Biochemist: A lone phenylalanine sits at the end of a helix in our target, a DUF86 domain-containing protein from Nitrosopumilus.

The target sequence: MAAHDKLDTNYLAITELTSEINSIVRRSFDGGNKKLSSSDVEHILRITSDVASKIRPQLKELTVKP

The starting minibinder, 93 residues long: MSEEEEIELELSEEQAKILKEIAKESNERRDKIYDKSEEIKKEYKESPDPEKSLRKVKKVLEKSEKVFERLVKKGKKLRKEFEKEAKELEEEQ

This is the structural model for those sequences.
Amino acid sequence: MAAHDKLDTNYLAITELTSEINSIVRRSFDGGNKKLSSSDVEHILRITSDVASKIRPQLKELTVKP
Amino acid sequence: MSEEEEIELELSEEQAKILKEIAKESNERRDKIYDKSEEIKKEYKESPDPEKSLRKVKKVLEKSEKVFERLVKKGKKLRKEFEKEAKELEEEQ
């Protein structure tokens, strides 16, 4: 398996998660109401953390030596 | 209150700035990963070098991890600002 295939997996995961961030931002600014809910704040934290946690094990896998 | 309660607050100027930064930086990093992936694939297809590709992939992932770790910090700042506003409104009652 070529190493560049891991980037495709990361791109797909990151694309899905960033789409959720974009949706939250659009709703927060839509219609001029400019509101944010506590669940949206926690969701953003969860999304950013999830992306970091998906990358970290792949870096370890690529760094491990025999 | 014993039930999970959702609080909705008006977006402060600082919160709006942080939200925009998170969205912008995450979108930019997503696009950079795509561009680098296509570049690395093309290079490998033309001249296969597994060690070179591995080094480039690791560098892209290392930078991406650092970007998203920074975004986690921005998310924590957003939560802190949101909680500050919520407490101020609660104390006014």

Structural biologist: Every structure and binding effect here is a computed estimate, presumably reasonable, but not a measurement.

Biochemist: Does S53H, in the binder's second helix, make it stick better?

Structural biologist: The serine has no consistent target contact. Yes, predicted binding improves. Histidine reaches target H4, probably extending the interface. This becomes the working design.

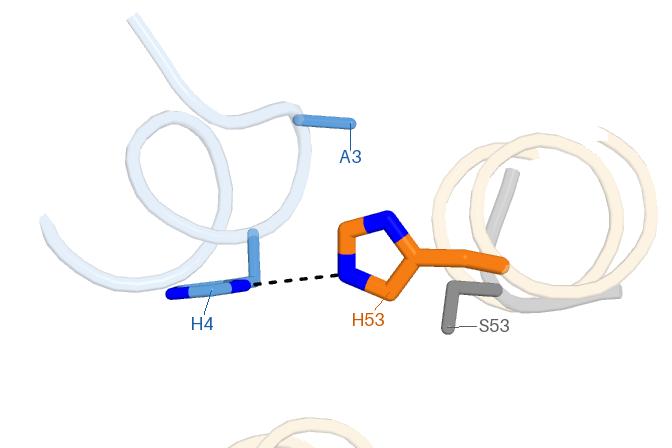
S53H near target A3 and H4, with the old side chain gray, the new one orange and target residues blue. Each close-up shows one of several predicted models, with close polar atoms joined by dashes; the discussion ignores those that don't recur across predictions.

Biochemist: Does K41F, in the first helix, tighten or loosen the complex?

Structural biologist: The lysine touches target H4 and forms a salt bridge with D8. The modelled complex tightens. Phenylalanine gives up the bridge but stays against H4, where a ring may fit well. The working design now carries S53H/K41F.

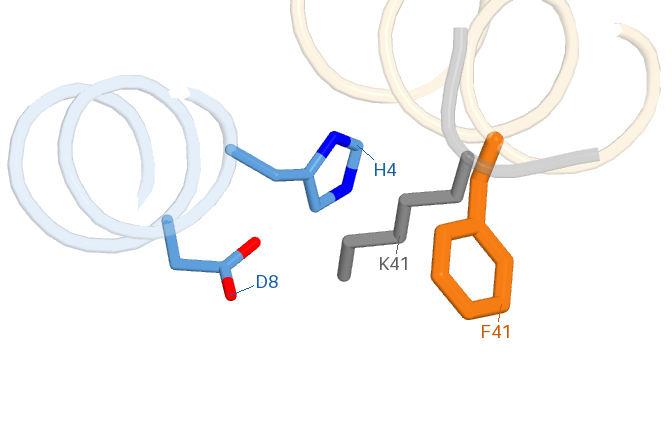
K41F beside target H4 and D8.

Biochemist: Is the K20V design a stronger binder or a weaker one?

Structural biologist: This first-helix lysine lies against target F29. The prediction is weaker. Valine still touches F29, but its branched shape may suit the helix less.

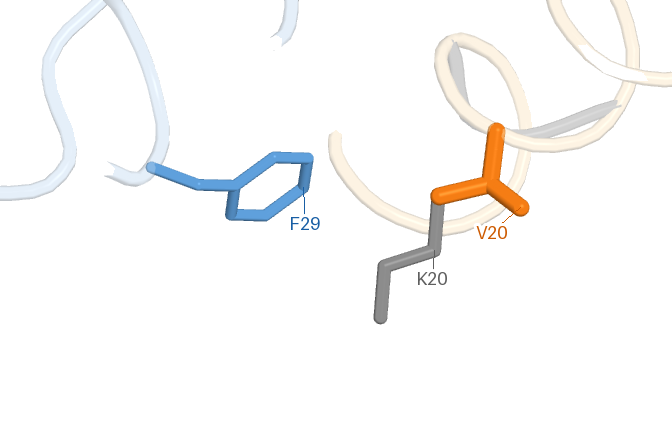
K20V beside target F29.

Biochemist: Does I33F, further along that helix, strengthen binding?

Structural biologist: The isoleucine meets target Y11. No, computed binding roughly matches the working design, so isoleucine stays. The ring adds target L7, N10 and I14, perhaps offset by contacts lost elsewhere.

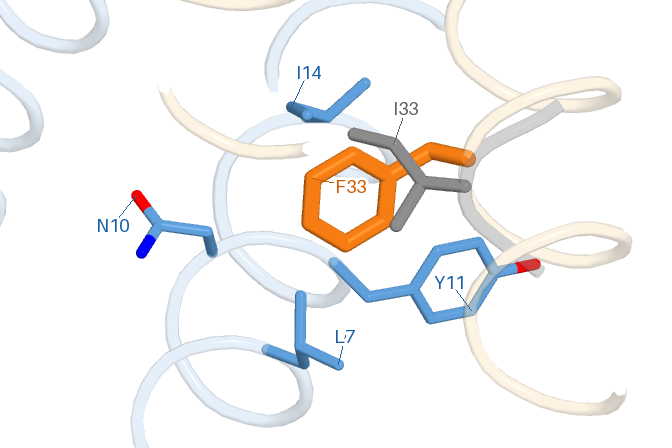
I33F among target L7, N10, Y11 and I14.

Biochemist: How would the binder fare with S37L, one turn on?

Structural biologist: That serine hydrogen-bonds to target H4. The design is expected to fare worse. Leucine reaches target L7, D8 and Y11, but the H4 bond disappears, as does binder R30's bond to target T18. Those losses may outweigh the added packing.

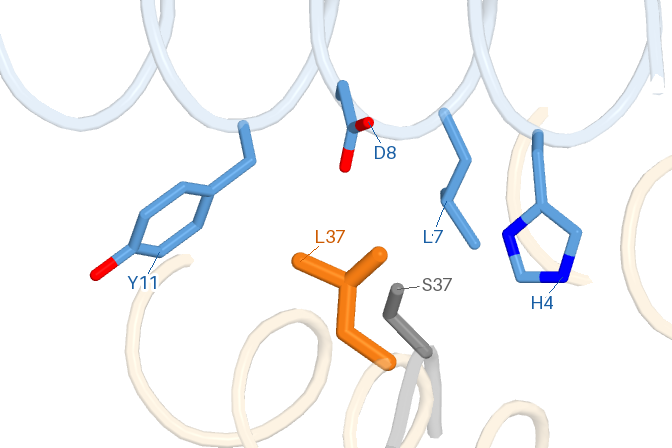
S37L among target H4, L7, D8 and Y11.

Biochemist: What happens to predicted affinity with E62R?

Structural biologist: This second-helix glutamate rests on target L59. Predicted affinity holds steady, and the change is dropped. Arginine makes the same contact, suggesting that charge matters little here.

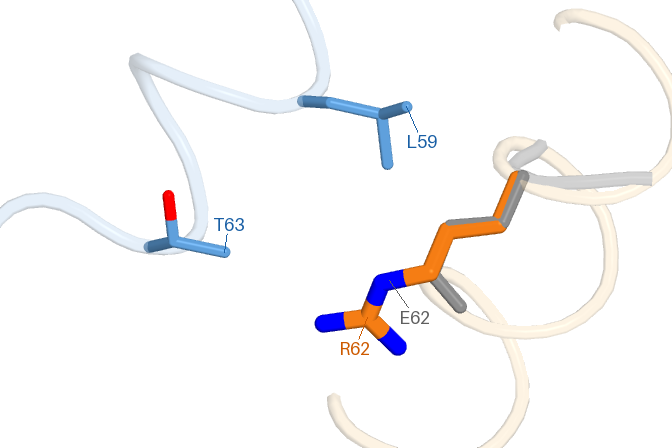
E62R near target L59 and T63.

Biochemist: Does F82W, late in the second helix, improve sticking?

Structural biologist: The phenylalanine nestles against target L36, S37, S38 and V41. No, predicted binding is far worse. Tryptophan keeps those neighbours and bonds to the L36 backbone, but binder I7 loses a hydrogen bond to target S38. The larger ring may displace the binder's N-terminal segment.

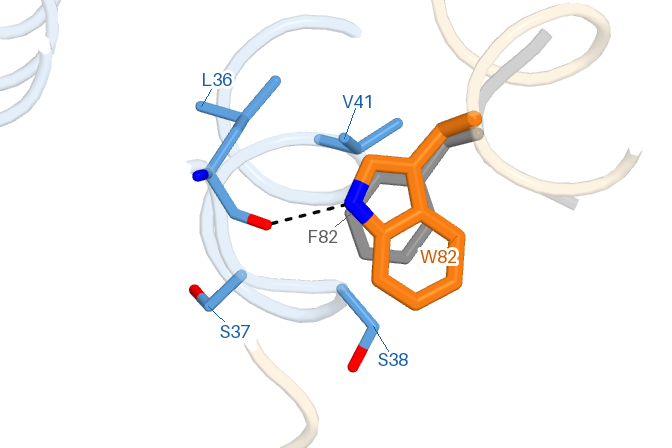
F82W against target L36, S37, S38 and V41.

Biochemist: Is the complex tighter or looser with V72Y?

Structural biologist: This second-helix valine sits on target T48 and S49. The modelled complex loosens. Tyrosine contacts target L45 and S49 but misses T48, perhaps being too large for the valine's place.

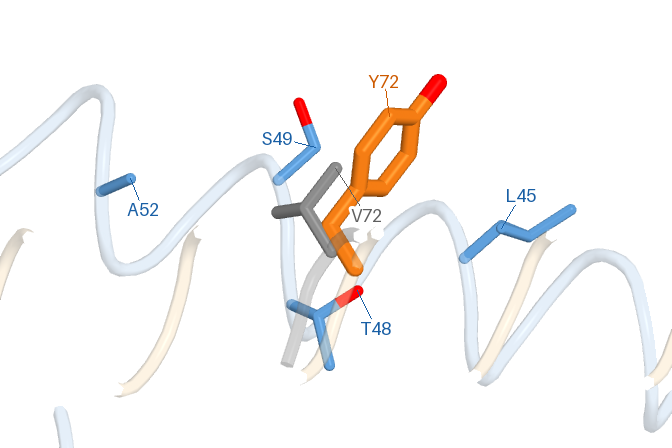
V72Y near target L45, T48, S49 and A52.

Biochemist: Does I40H give a stronger or weaker binder?

Structural biologist: This first-helix isoleucine only grazes target L7. The binder is predicted to be weaker. Histidine finds no lasting target partner, though the contacts don't really explain the decline.

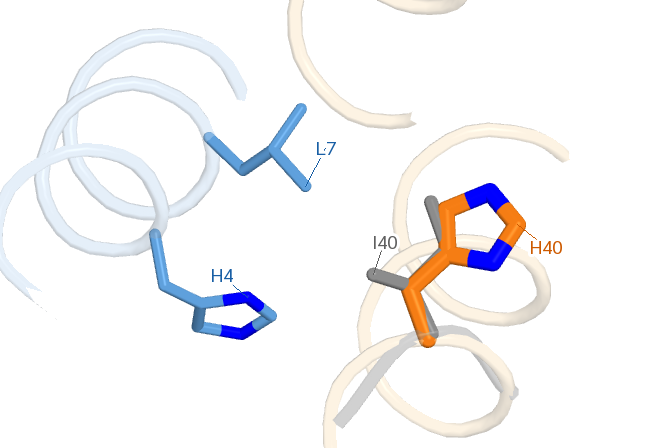
I40H near target H4 and L7.

Biochemist: Does E6H/L9D/S26H bring stronger binding?

Structural biologist: Loop residue E6 hydrogen-bonds to target S37 and S39, strand residue L9 pairs backbones with target L36, and first-helix S26 brushes the target around T18. No, predicted binding weakens greatly. Binder H26 bonds to target T18, but H6 disengages and D9 loses the pairing. That broken pairing is a plausible cause, though not isolated.

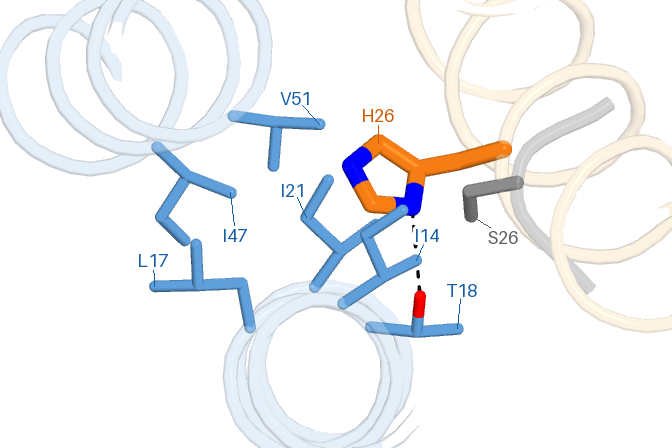
S26H among target I14, L17, T18, I21, I47 and V51.

Biochemist: How would E6F fare on its own?

Structural biologist: It replaces the same glutamate, bonded to target S37 and S39. Expected binding is on par, so glutamate stays. Phenylalanine merely leans on target S37, suggesting those hydrogen bonds are dispensable.

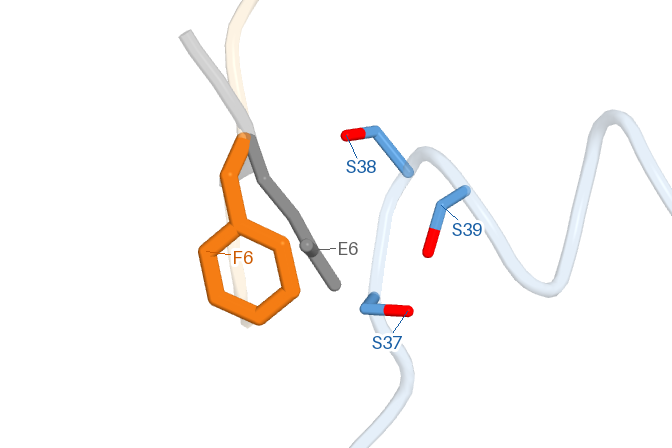
E6F beside target S37, S38 and S39.

Biochemist: How does predicted affinity respond to L11D?

Structural biologist: This loop leucine touches target F29, K34, K35 and L36, pairing backbones with K34. Predicted affinity falls sharply. Aspartate keeps the pairing and bonds to the L36 backbone, but loses the packing against F29 and L36. A charge probably suits that greasy patch poorly.

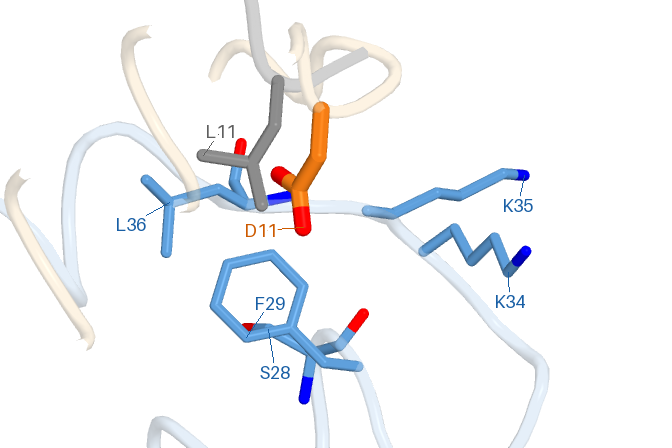
L11D among target S28, F29, K34, K35 and L36.

Biochemist: Does I33L help the binder stick?

Structural biologist: The isoleucine, again, touches target Y11. No, predicted binding stays about where it was, and the change is set aside. Leucine keeps Y11 and adds target N10. Several hydrophobic shapes seem acceptable here.

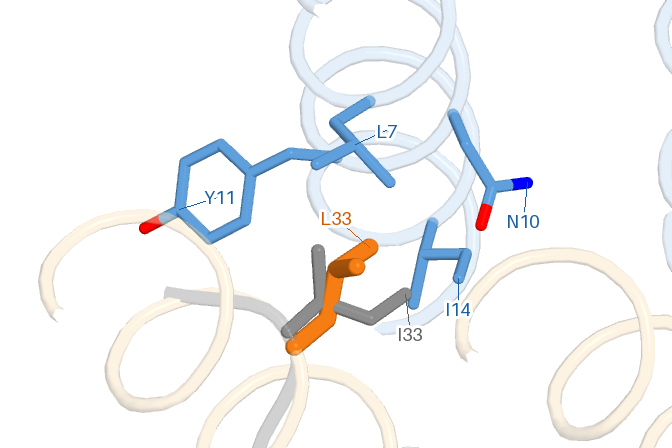
I33L near target L7, N10, Y11 and I14.

Biochemist: Does R30I/S37M/F68I tighten or loosen things?

Structural biologist: In the first helix, R30 touches target Y11, I14 and T15 and bonds to T18, while binder S37 bonds to target H4. Second-helix F68 contacts target I14, L17, V51 and A52. The modelled complex loosens. Binder I30 and M37 pack around target Y11 without those hydrogen bonds, and I68 misses target L17. The lost bonds may matter, as with S37L, but the effects are entangled.

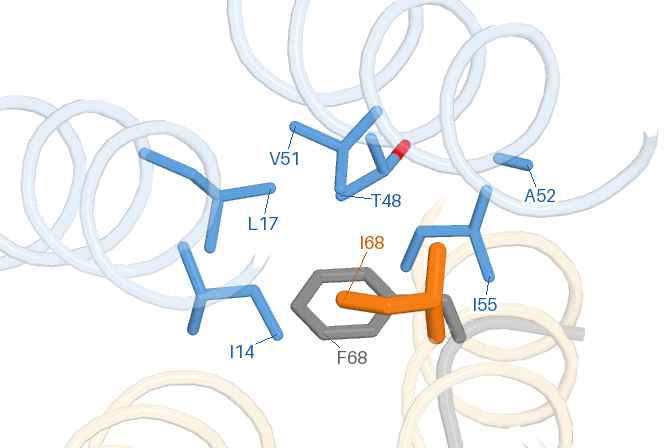
F68I among target I14, L17, T48, V51, A52 and I55.

Biochemist: Which describes H53N/V57Y/F82N, all in the second helix: stronger or weaker?

Structural biologist: H53 touches target M1 and H4, V57 meets target A3 and L7, and F82 covers target L36 through S38 and V41. The prediction is far weaker. Tyrosine bonds to target H4, but N53 nearly loses contact and N82 keeps only target V41. Binder I7's backbone bonds to target S38 also go. Removing the two rings may be responsible.

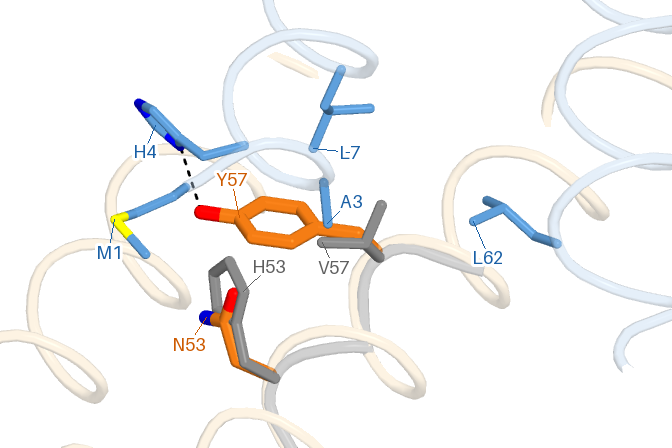
V57Y and H53N near target M1, A3, H4, L7 and L62.

Biochemist: Does L11M/F41K/F68I produce stronger binding?

Structural biologist: L11 sits by target F29 and K34 through L36, F41 by target H4, and F68 by target I14, L17, V51 and A52. Yes, predicted binding strengthens, and this becomes the working design. Methionine adds target S28, the restored lysine touches target L7 and regains the D8 bridge, and isoleucine sheds only target L17. No single change earns the credit, especially as phenylalanine beats lysine when position 41 changes alone.

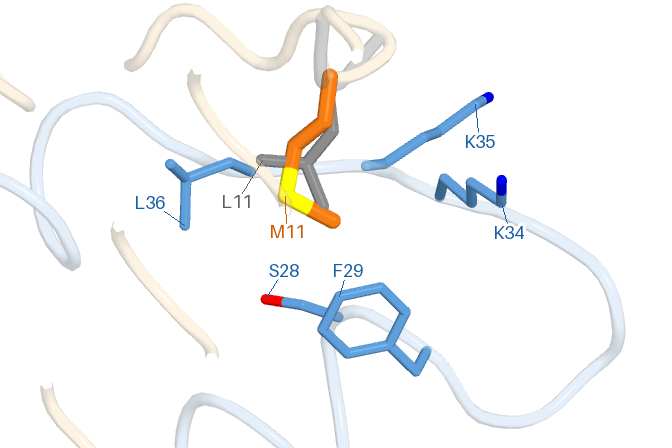
L11M among target S28, F29, K34, K35 and L36.

Biochemist: How would the binder fare carrying M11Y/V57A/F82Y?

Structural biologist: M11 spans the target patch from S28 to L36, V57 touches target A3 and L7, and F82 covers target L36 through S38 and V41. It is expected to fare far worse. Binder Y11 loses target L36, and A57 loses target A3. Y82 bonds to the target backbone, while binder I7 loses a bond to target S38. That echoes F82W and suggests crowding, though any of these changes could contribute.

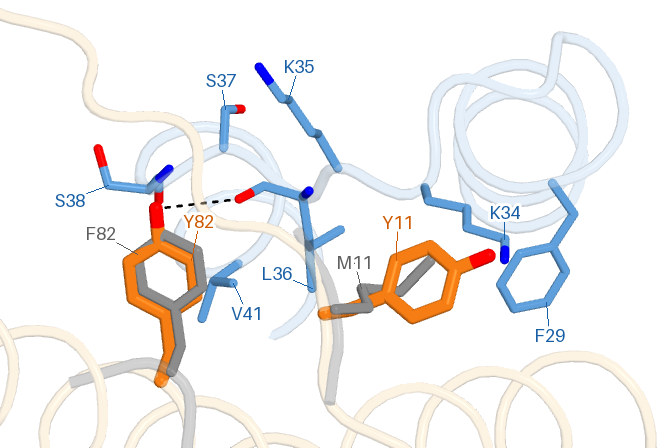
M11Y and F82Y near target F29, K34, K35, L36, S37, S38 and V41.

Biochemist: What does A16G/L19I/I33R, in the first helix, do to predicted affinity?

Structural biologist: A16 touches target F29, L19 meets target V25, and I33 rests on target Y11 and I14. Predicted affinity drops steeply. Glycine and arginine hardly reach those partners, and I19 shifts to target L36. Thinner hydrophobic packing and a floppier helix are both possible causes.

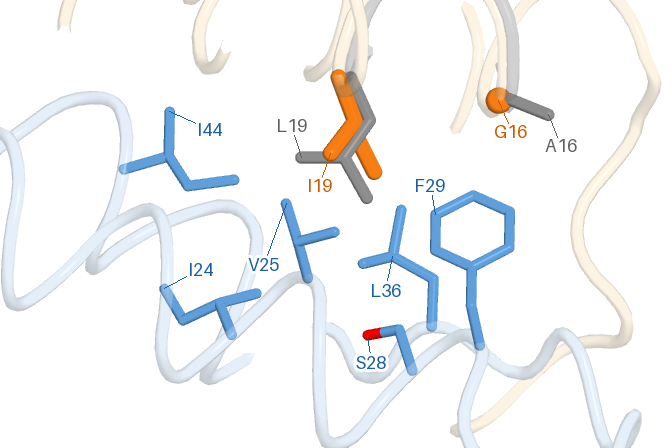
L19I and A16G near target I24, V25, S28, F29, L36 and I44.

Biochemist: Which design comes out best overall?

Structural biologist: The one carrying L11M/S53H/F68I, with lysine back at 41. It is predicted to bind far better than the start, with a confidently modelled interface.

Its sequence: MSEEEEIELEMSEEQAKILKEIAKESNERRDKIYDKSEEIKKEYKESPDPEKHLRKVKKVLEKSEKVIERLVKKGKKLRKEFEKEAKELEEEQ

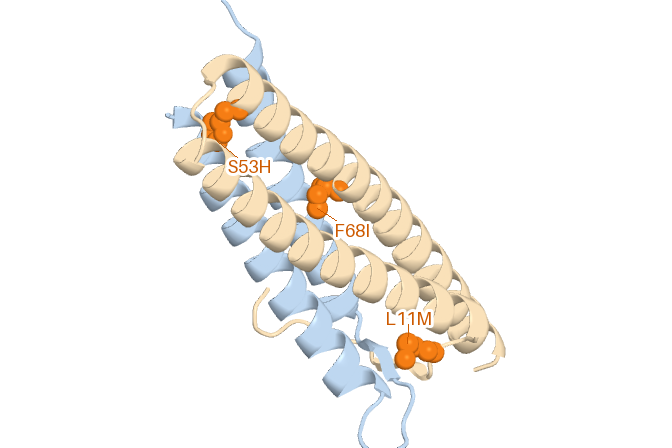
The final complex, target pale blue and binder pale orange, with side chains that differ from the start as orange spheres.

Biochemist: So what does this target want from a binder?

Structural biologist: The predictions favor methionine or leucine at binder position 11, against target F29 and L36, and phenylalanine at 82, with the nearby backbone pairing intact. They favor histidine at 53 beside target H4, serine at 37 and compact valine at 72, and keeping binder K20 and I40. Position 33 accepts several hydrophobic residues, 6 and 62 look tolerant, and the choices at 41 and 68 may depend on context.

They argue against aspartate at 11, larger rings at 82, and trading the first helix's hydrogen bonds for hydrophobic bulk.